Side-chain replacements in a minibinder for a DUF4429 protein

The target is a DUF4429 domain-containing protein from Schumannella.

Target sequence: MSYTEFTLAGDHQHAMNVVGSTIVGLGFRAQIQPDGEHRFSRGDLQSSVMVGGIAGSRFYVEFDVLFGTDAAGNLTARIQRGSRSLFKGGRLGVGQADDAFEQIVNAVGAATTQAGIYLGATAE

Starting binder sequence: QKKITKEEFEENFEKFLKSFRNYLKSQLKEQKKDSDDEEIEELLEAIMKRYRKYMEKRMEERYEEYLKAQ

Predicted starting complex, target first:
Amino acid sequence: MSYTEFTLAGDHQHAMNVVGSTIVGLGFRAQIQPDGEHRFSRGDLQSSVMVGGIAGSRFYVEFDVLFGTDAAGNLTARIQRGSRSLFKGGRLGVGQADDAFEQIVNAVGAATTQAGIYLGATAE
Amino acid sequence: QKKITKEEFEENFEKFLKSFRNYLKSQLKEQKKDSDDEEIEELLEAIMKRYRKYMEKRMEERYEEYLKAQ
């Protein structure tokens, strides 16, 4: 499962707020999981199943954000796919999830750059 | 070159956990508006205990990676 991890300078709460508000601004709902991961989701799983096909822009997607720190004390924000990503659309559903992931990564990169805290990102 | 010691890395980790706790508390209050402060603190404590355990493992891995990059 691929992920992108941002390394961010400055106050940790500010950096976490920039990341979180950017993702919410793209239309995602935020929910804290029992293990502390931030789950962001968009779309409607019920509607995707009930239509018997592709629900278009209502495709359910989810991503998790894991906050941490590096050796130097910078905030790290790892954005990775959630465990309940929709797979019923086959190749089309995978493409829509990939597009959403790219949208989030690009938006977070732009917002953290605009805020002056972006130090770098790694992807695997 | 100056290396970040394990103690310095652990200090940075503790500073992060303090900031993360404050961030989580504000997020939980927003998401759990029907919960009182005592319920929020109980949930926060449980989450922080789990998150610390998980992040300690990642901290060990991350410090080893840092040493190899030196």
């Amino acid at each position: 499962m691929s992920y992108t991890e941002f390394t961010l300078a400055g106050d940790h709460q500010h950096a976490m707020n920039v990341v979180g508000s950017t993702i919410v601004g793209l239309g995602f709902r935020a929910q804290i999981q029992p293990d502390g991961e931030h789950r962001f989701s968009r779309g409607d799983l019920q509607s995707s199943v009930m239509v018997g096909g592709i629900a278009g822009s209502r495709f359910y997607v989810e991503f998790d954000v894991l906050f941490g720190t590096d050796a130097a004390g910078n905030l790290t924000a790892r954005i990775q796919r959630g465990s309940r990503s929709l797979f019923k659309g086959g190749r089309l559903g995978v493409g829509q999830a990939d597009d959403a992931f790219e949208q989030i990564v690009n938006a977070v990169g732009a917002a953290t750059t605009q805020a002056g805290i972006y130090l770098g990102a790694t992807a695997e | 070159q100056k290396k970040i010691t394990k103690e310095e890395f652990e200090e940075n980790f503790e500073k992060f956990l303090k900031s993360f706790r404050n961030y989580l508390k504000s997020q939980l209050k927003e998401q759990k508006k029907d919960s009182d402060d005592e319920e929020i603190e109980e949930l926060l404590e449980a989450i922080m205990k789990r998150y610390r355990k998980y992040m300690e493992k990642r901290m060990e891995e991350r410090y080893e990676e840092y040493l190899k990059a030196q």

All structures and binding effects described here are computed predictions, and none has been measured.

1. R62→P, in the binder's second helix, ranks worse than the starting design, which stays the baseline. R62 forms a salt bridge with target E5, although it also lies near the like charge of target R78. Proline makes no lasting contact, and binder F9 loses touch with target D70. The missing salt bridge and proline's tendency to disrupt helices could both contribute.

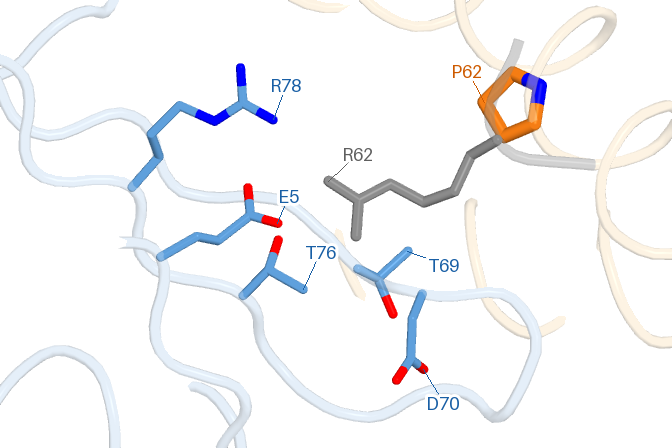
R62→P near target E5 and R78, with the old side chain in gray, the new one in orange and target residues in blue. These views use one predicted model apiece and draw its polar contacts as dashes; a bond that most other predictions lack is treated as absent in the text.

2. F16→N and Q27→F, both in the first helix, together give a far poorer predicted binder and are dropped. F16 lies against target H12, F67, G68, T69 and L75. Asparagine hydrogen-bonds to target H12 but no longer reaches F67 or L75, while F27 extends from target I32 to A30 and H38. Binder N12 also loses its hydrogen bond to the backbone of target A71. The penalty cannot be assigned to either replacement alone.

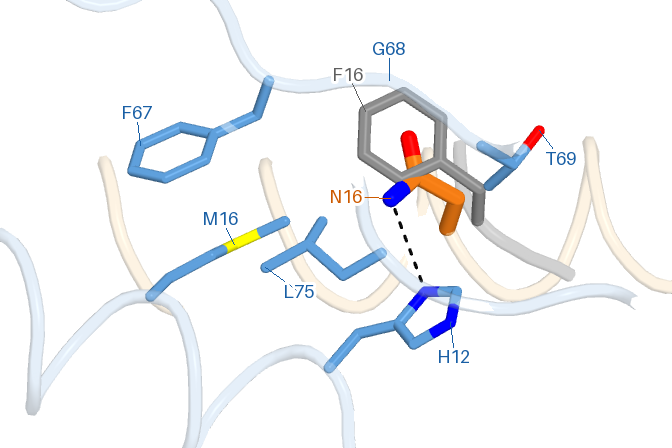
F16→N among target H12, F67, G68, T69 and L75.

3. With I47→D in the second helix, predicted affinity decreases, so isoleucine stays. I47 only grazes the target stretch from I32 to G36, and aspartate grazes part of it. The contacts explain little, but a carboxylate may be unwelcome near the nonpolar I32 and acidic D35 of the target.

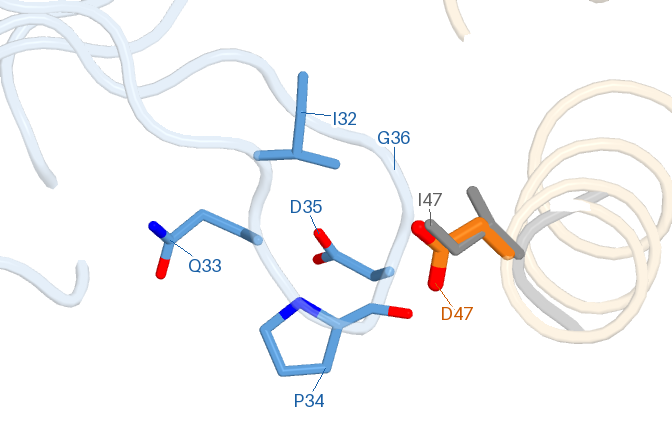
I47→D beside target I32, P34 and D35.

4. R58→K, also in the second helix, leaves predicted binding about the same and is not kept. Lysine gives up arginine's contact with target L66 and keeps a positive charge near target R78. That contact seems to count for little here.

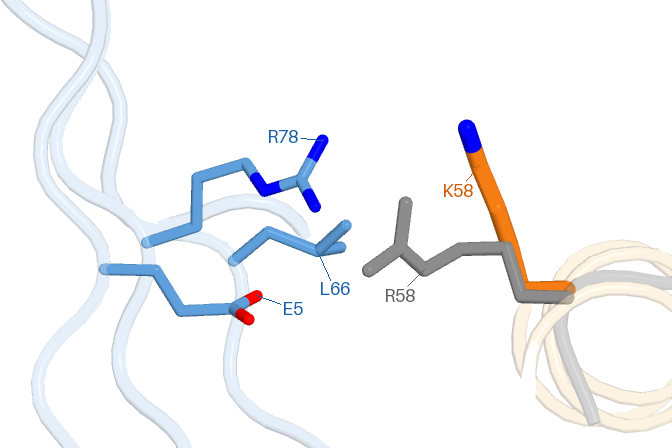
R58→K near target E5, L66 and R78.

5. F9→A, in the first helix, is predicted to bind more tightly and becomes the baseline. Phenylalanine touches target D70 and A71, whereas alanine touches only A71. Binder N12 gains a hydrogen bond to the backbone of target A72, and binder M55 and Q31 pick up packing with target L66 and I32, respectively. Removing the bulky ring may let the helix settle closer to the target loop.

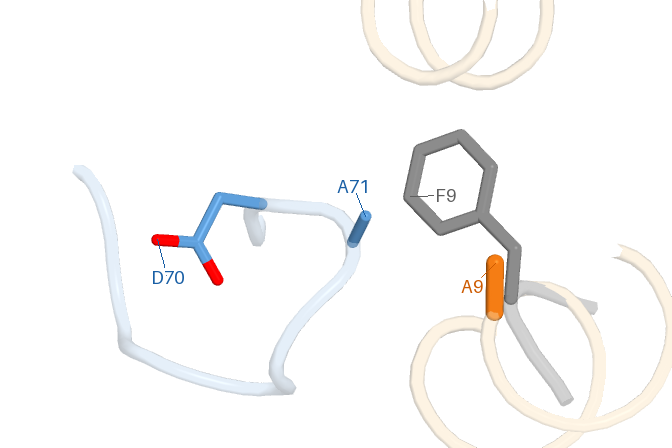
F9→A next to target D70 and A71.

6. Combining L28→F in the first helix with R62→P is predicted to impair binding, and the baseline stands. Either side chain at 28 rests on target I32. Proline again forfeits the salt bridge to target E5, along with a contact to target T76, and binder Q31 loses its hold on target I32. Since R62→P ranks worse by itself in mutant 1, it is the likelier cause, and the effect of F28 remains unclear.

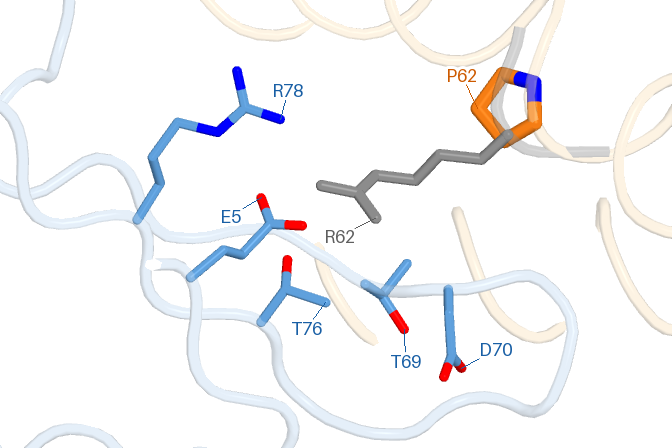
R62→P near target E5, T76 and R78.

7. I4→V, in the loop before the first helix, makes no real difference to the ranking and is set aside. Both side chains sit against target A71 and A72, so the shorter branched hydrophobe appears sufficient.

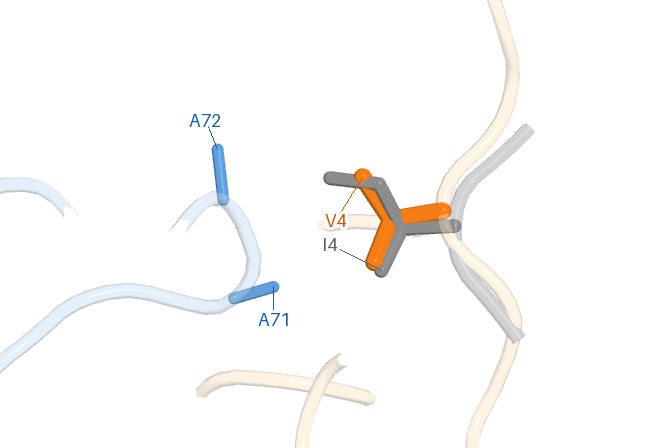
I4→V against target A71 and A72.

8. Y54→L with R62→K, both in the second helix, is predicted to improve binding, and the pair joins A9 in the baseline. Y54 packs against target L66, which leucine only brushes. K62 preserves the salt bridge to target E5, exchanges target T76 for D70 and is no longer close to target R78 in this model. Keeping the attraction while easing the repulsion could help, but neither replacement is tested alone.

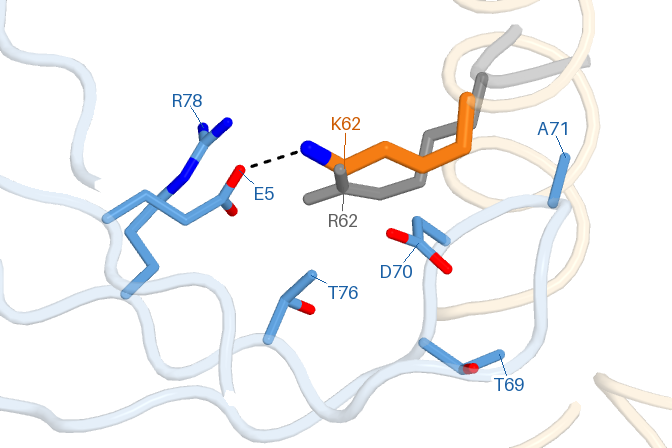
R62→K among target E5, D70, T76 and R78.

9. For I4→Q in the opening loop plus Y51→K in the second helix, predicted affinity decreases sharply, and neither is retained. Q4 gains a hydrogen bond to the backbone of target A71 but lets go of target A72. K51 keeps tyrosine's hydrogen bond to the backbone of target F67, yet loses its packing with target G36 and L66. Binder M55 also parts from target L66. A less hydrophobic residue at 4 or the cost of burying a charge at 51 might be responsible.

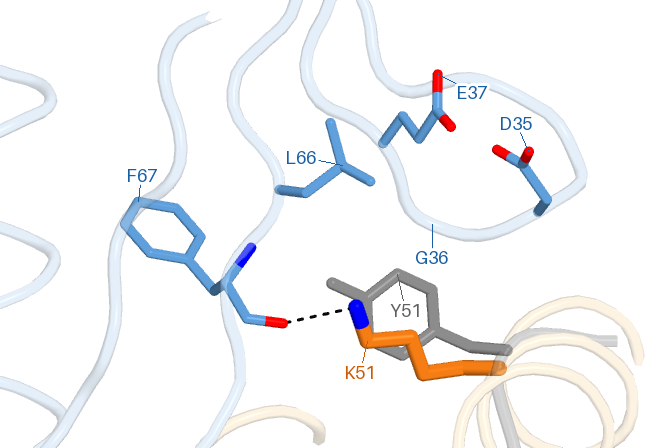
Y51→K near target G36, L66 and F67.

10. Y51→W alone is predicted to bind more weakly, so the baseline keeps tyrosine. Tryptophan spreads over target D35, G36, E37 and L66 but lacks the hydrogen bond to the backbone of target F67. The larger ring may fit awkwardly beside these acidic residues, despite touching more of the surface.

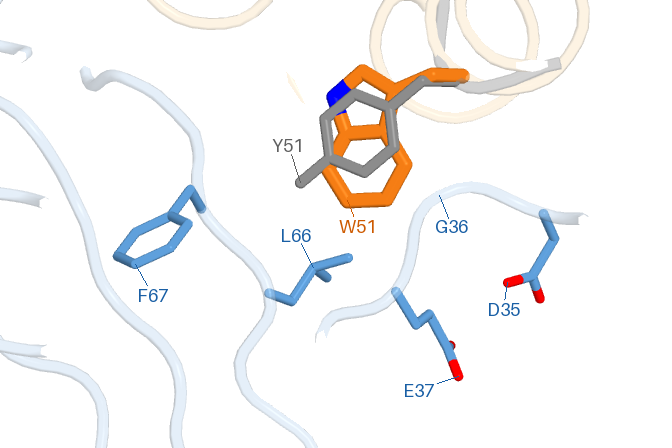
Y51→W alongside target D35, G36, E37 and L66.

11. Y66→F, near the end of the second helix, yields a poorer predicted binder and is discarded. Both rings contact target A71, and the only chemical difference is the hydroxyl. The contacts do not account for the drop.

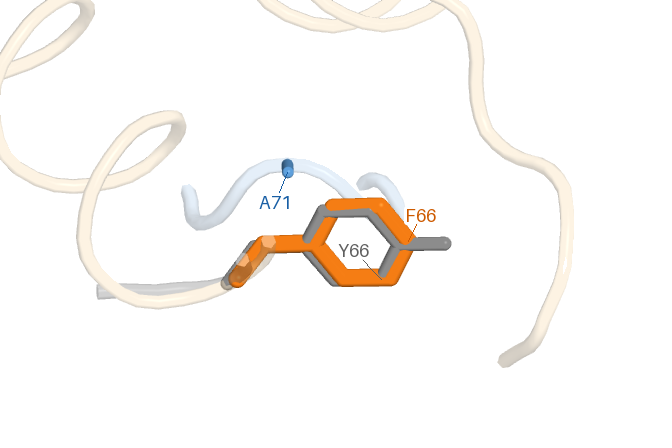
Y66→F beside target A71.

12. Q31→L, in the first helix, ranks about level with the baseline, which is unchanged. Glutamine hydrogen-bonds to the backbone of target A30 and touches target Q31, while leucine leans on target I32 instead. Nonpolar packing seems to make up for the lost polar interaction.

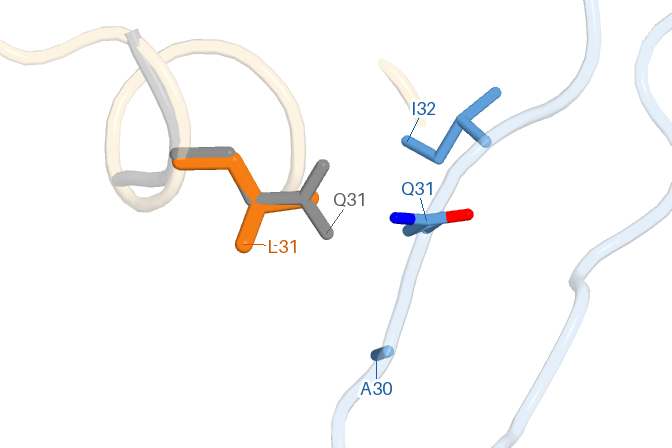
Q31→L by target A30, Q31 and I32.

13. M55→W and Y63→M, both in the second helix, together rank worse and are not adopted. Tryptophan trades methionine's contact with target L66 for target G68 and T69, and binder L54 comes up against target L66. Position 63 hardly reaches target A71 with either side chain. Crowding at 55 is plausible, although an effect of losing Y63 cannot be excluded.

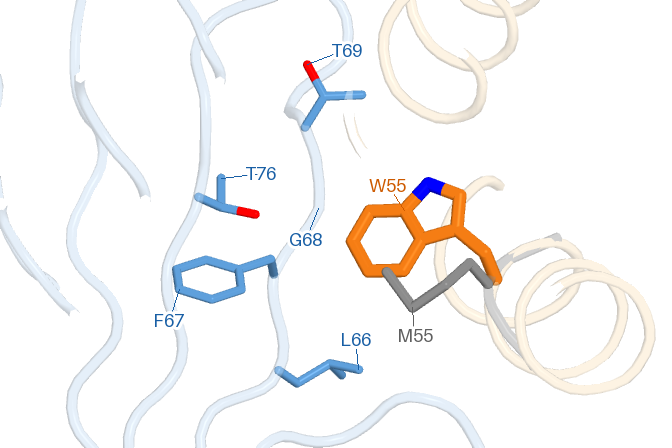
M55→W near target L66, G68 and T69.

14. With Y51→G, predicted binding is essentially unchanged, and the baseline holds. Glycine loses tyrosine's packing and its hydrogen bond to target F67, and merely skims target D35. Binder F20, I47 and R50 gain contacts with target G36, I32 and P34, respectively, while binder R58 loses a salt bridge to target E5. The neighbors may be compensating. Evidently the F67 hydrogen bond is dispensable, so its loss alone is unlikely to explain the tryptophan result.

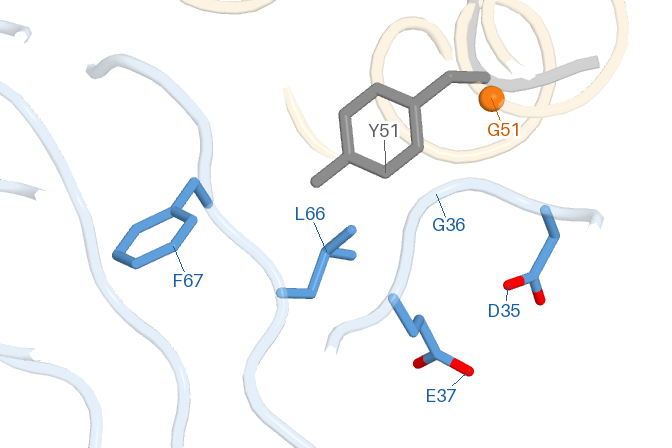
Y51→G near target D35, G36, L66 and F67.

15. Y51→Q likewise has little effect on predicted affinity and is not carried forward. Glutamine keeps the contact with target G36, leaves target L66 and hydrogen-bonds to the backbone of target D35 instead of F67. Taken together, the variants suggest that position 51 tolerates smaller neutral residues more readily than added bulk.

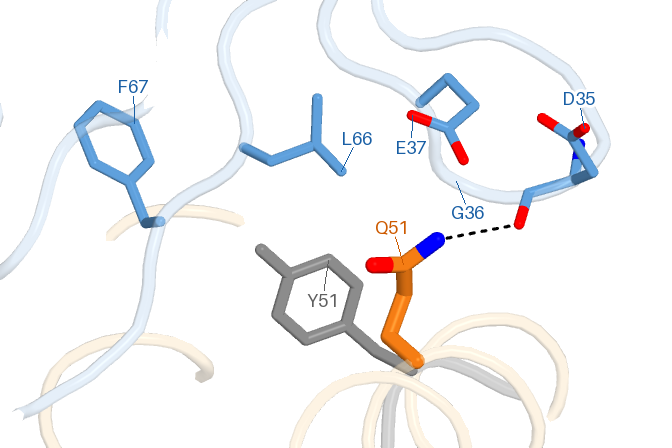
Y51→Q near target D35, G36 and F67.

16. F16→H, in the first helix, is a better predicted binder and becomes the baseline. Histidine gives up target F67 and L75, stays against target G68 and T69, and both packs with and hydrogen-bonds to target H12. Binder F20 and R50 gain contacts with target G36 and P34, respectively. A polar ring may suit this spot by combining a flat packing face with a hydrogen bond. However, N16 makes the same contacts in mutant 2, which ranks far worse, so the difference may lie in the ring, the accompanying Q27→F or the changed baseline.

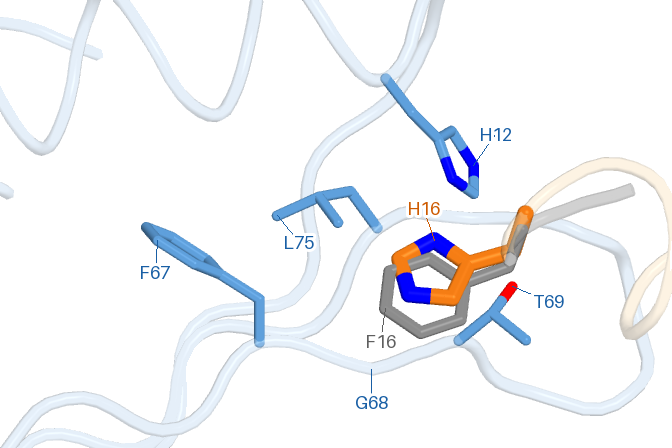
F16→H beside target H12, G68 and T69.

The best design overall is mutant 16, which carries F9→A, F16→H, Y54→L and R62→K. It ranks far better than the starting design, and its interface is predicted with confidence.

Final binder sequence: QKKITKEEAEENFEKHLKSFRNYLKSQLKEQKKDSDDEEIEELLEAIMKRYRKLMEKRMEEKYEEYLKAQ

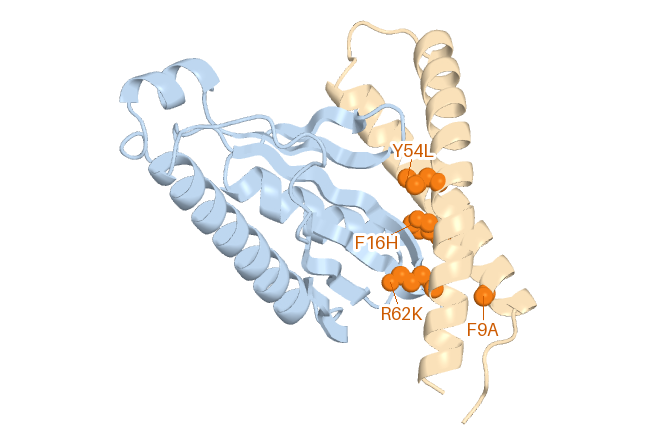
The final complex, with the target in pale blue, the binder in pale orange and side chains that differ from the start as orange spheres.

For this target, the predictions favor a small residue at binder position 9 beside target A71, histidine at 16 facing target H12, and a positive side chain at 62 paired with target E5. The best design uses lysine there, together with leucine at 54. Isoleucine or valine serves at 4, and tyrosine is preferred to phenylalanine at 66.

In the model, binder F20 and Y23 cover target M16, H38 and F67, binder L24 and L28 meet target I32, and binder N12 hydrogen-bonds to the backbone of target A71 and A72. Their side-chain preferences are not tested individually. Binder Y51, L54 and M55 surround target L66, though 51 also accepts glycine or glutamine, just as 31 accepts leucine and 58 lysine.

The predictions argue against proline at 62, aspartate at 47 and tryptophan at 51. They also disfavor N16 with F27, Q4 with K51, and W55 with M63, but only as pairs.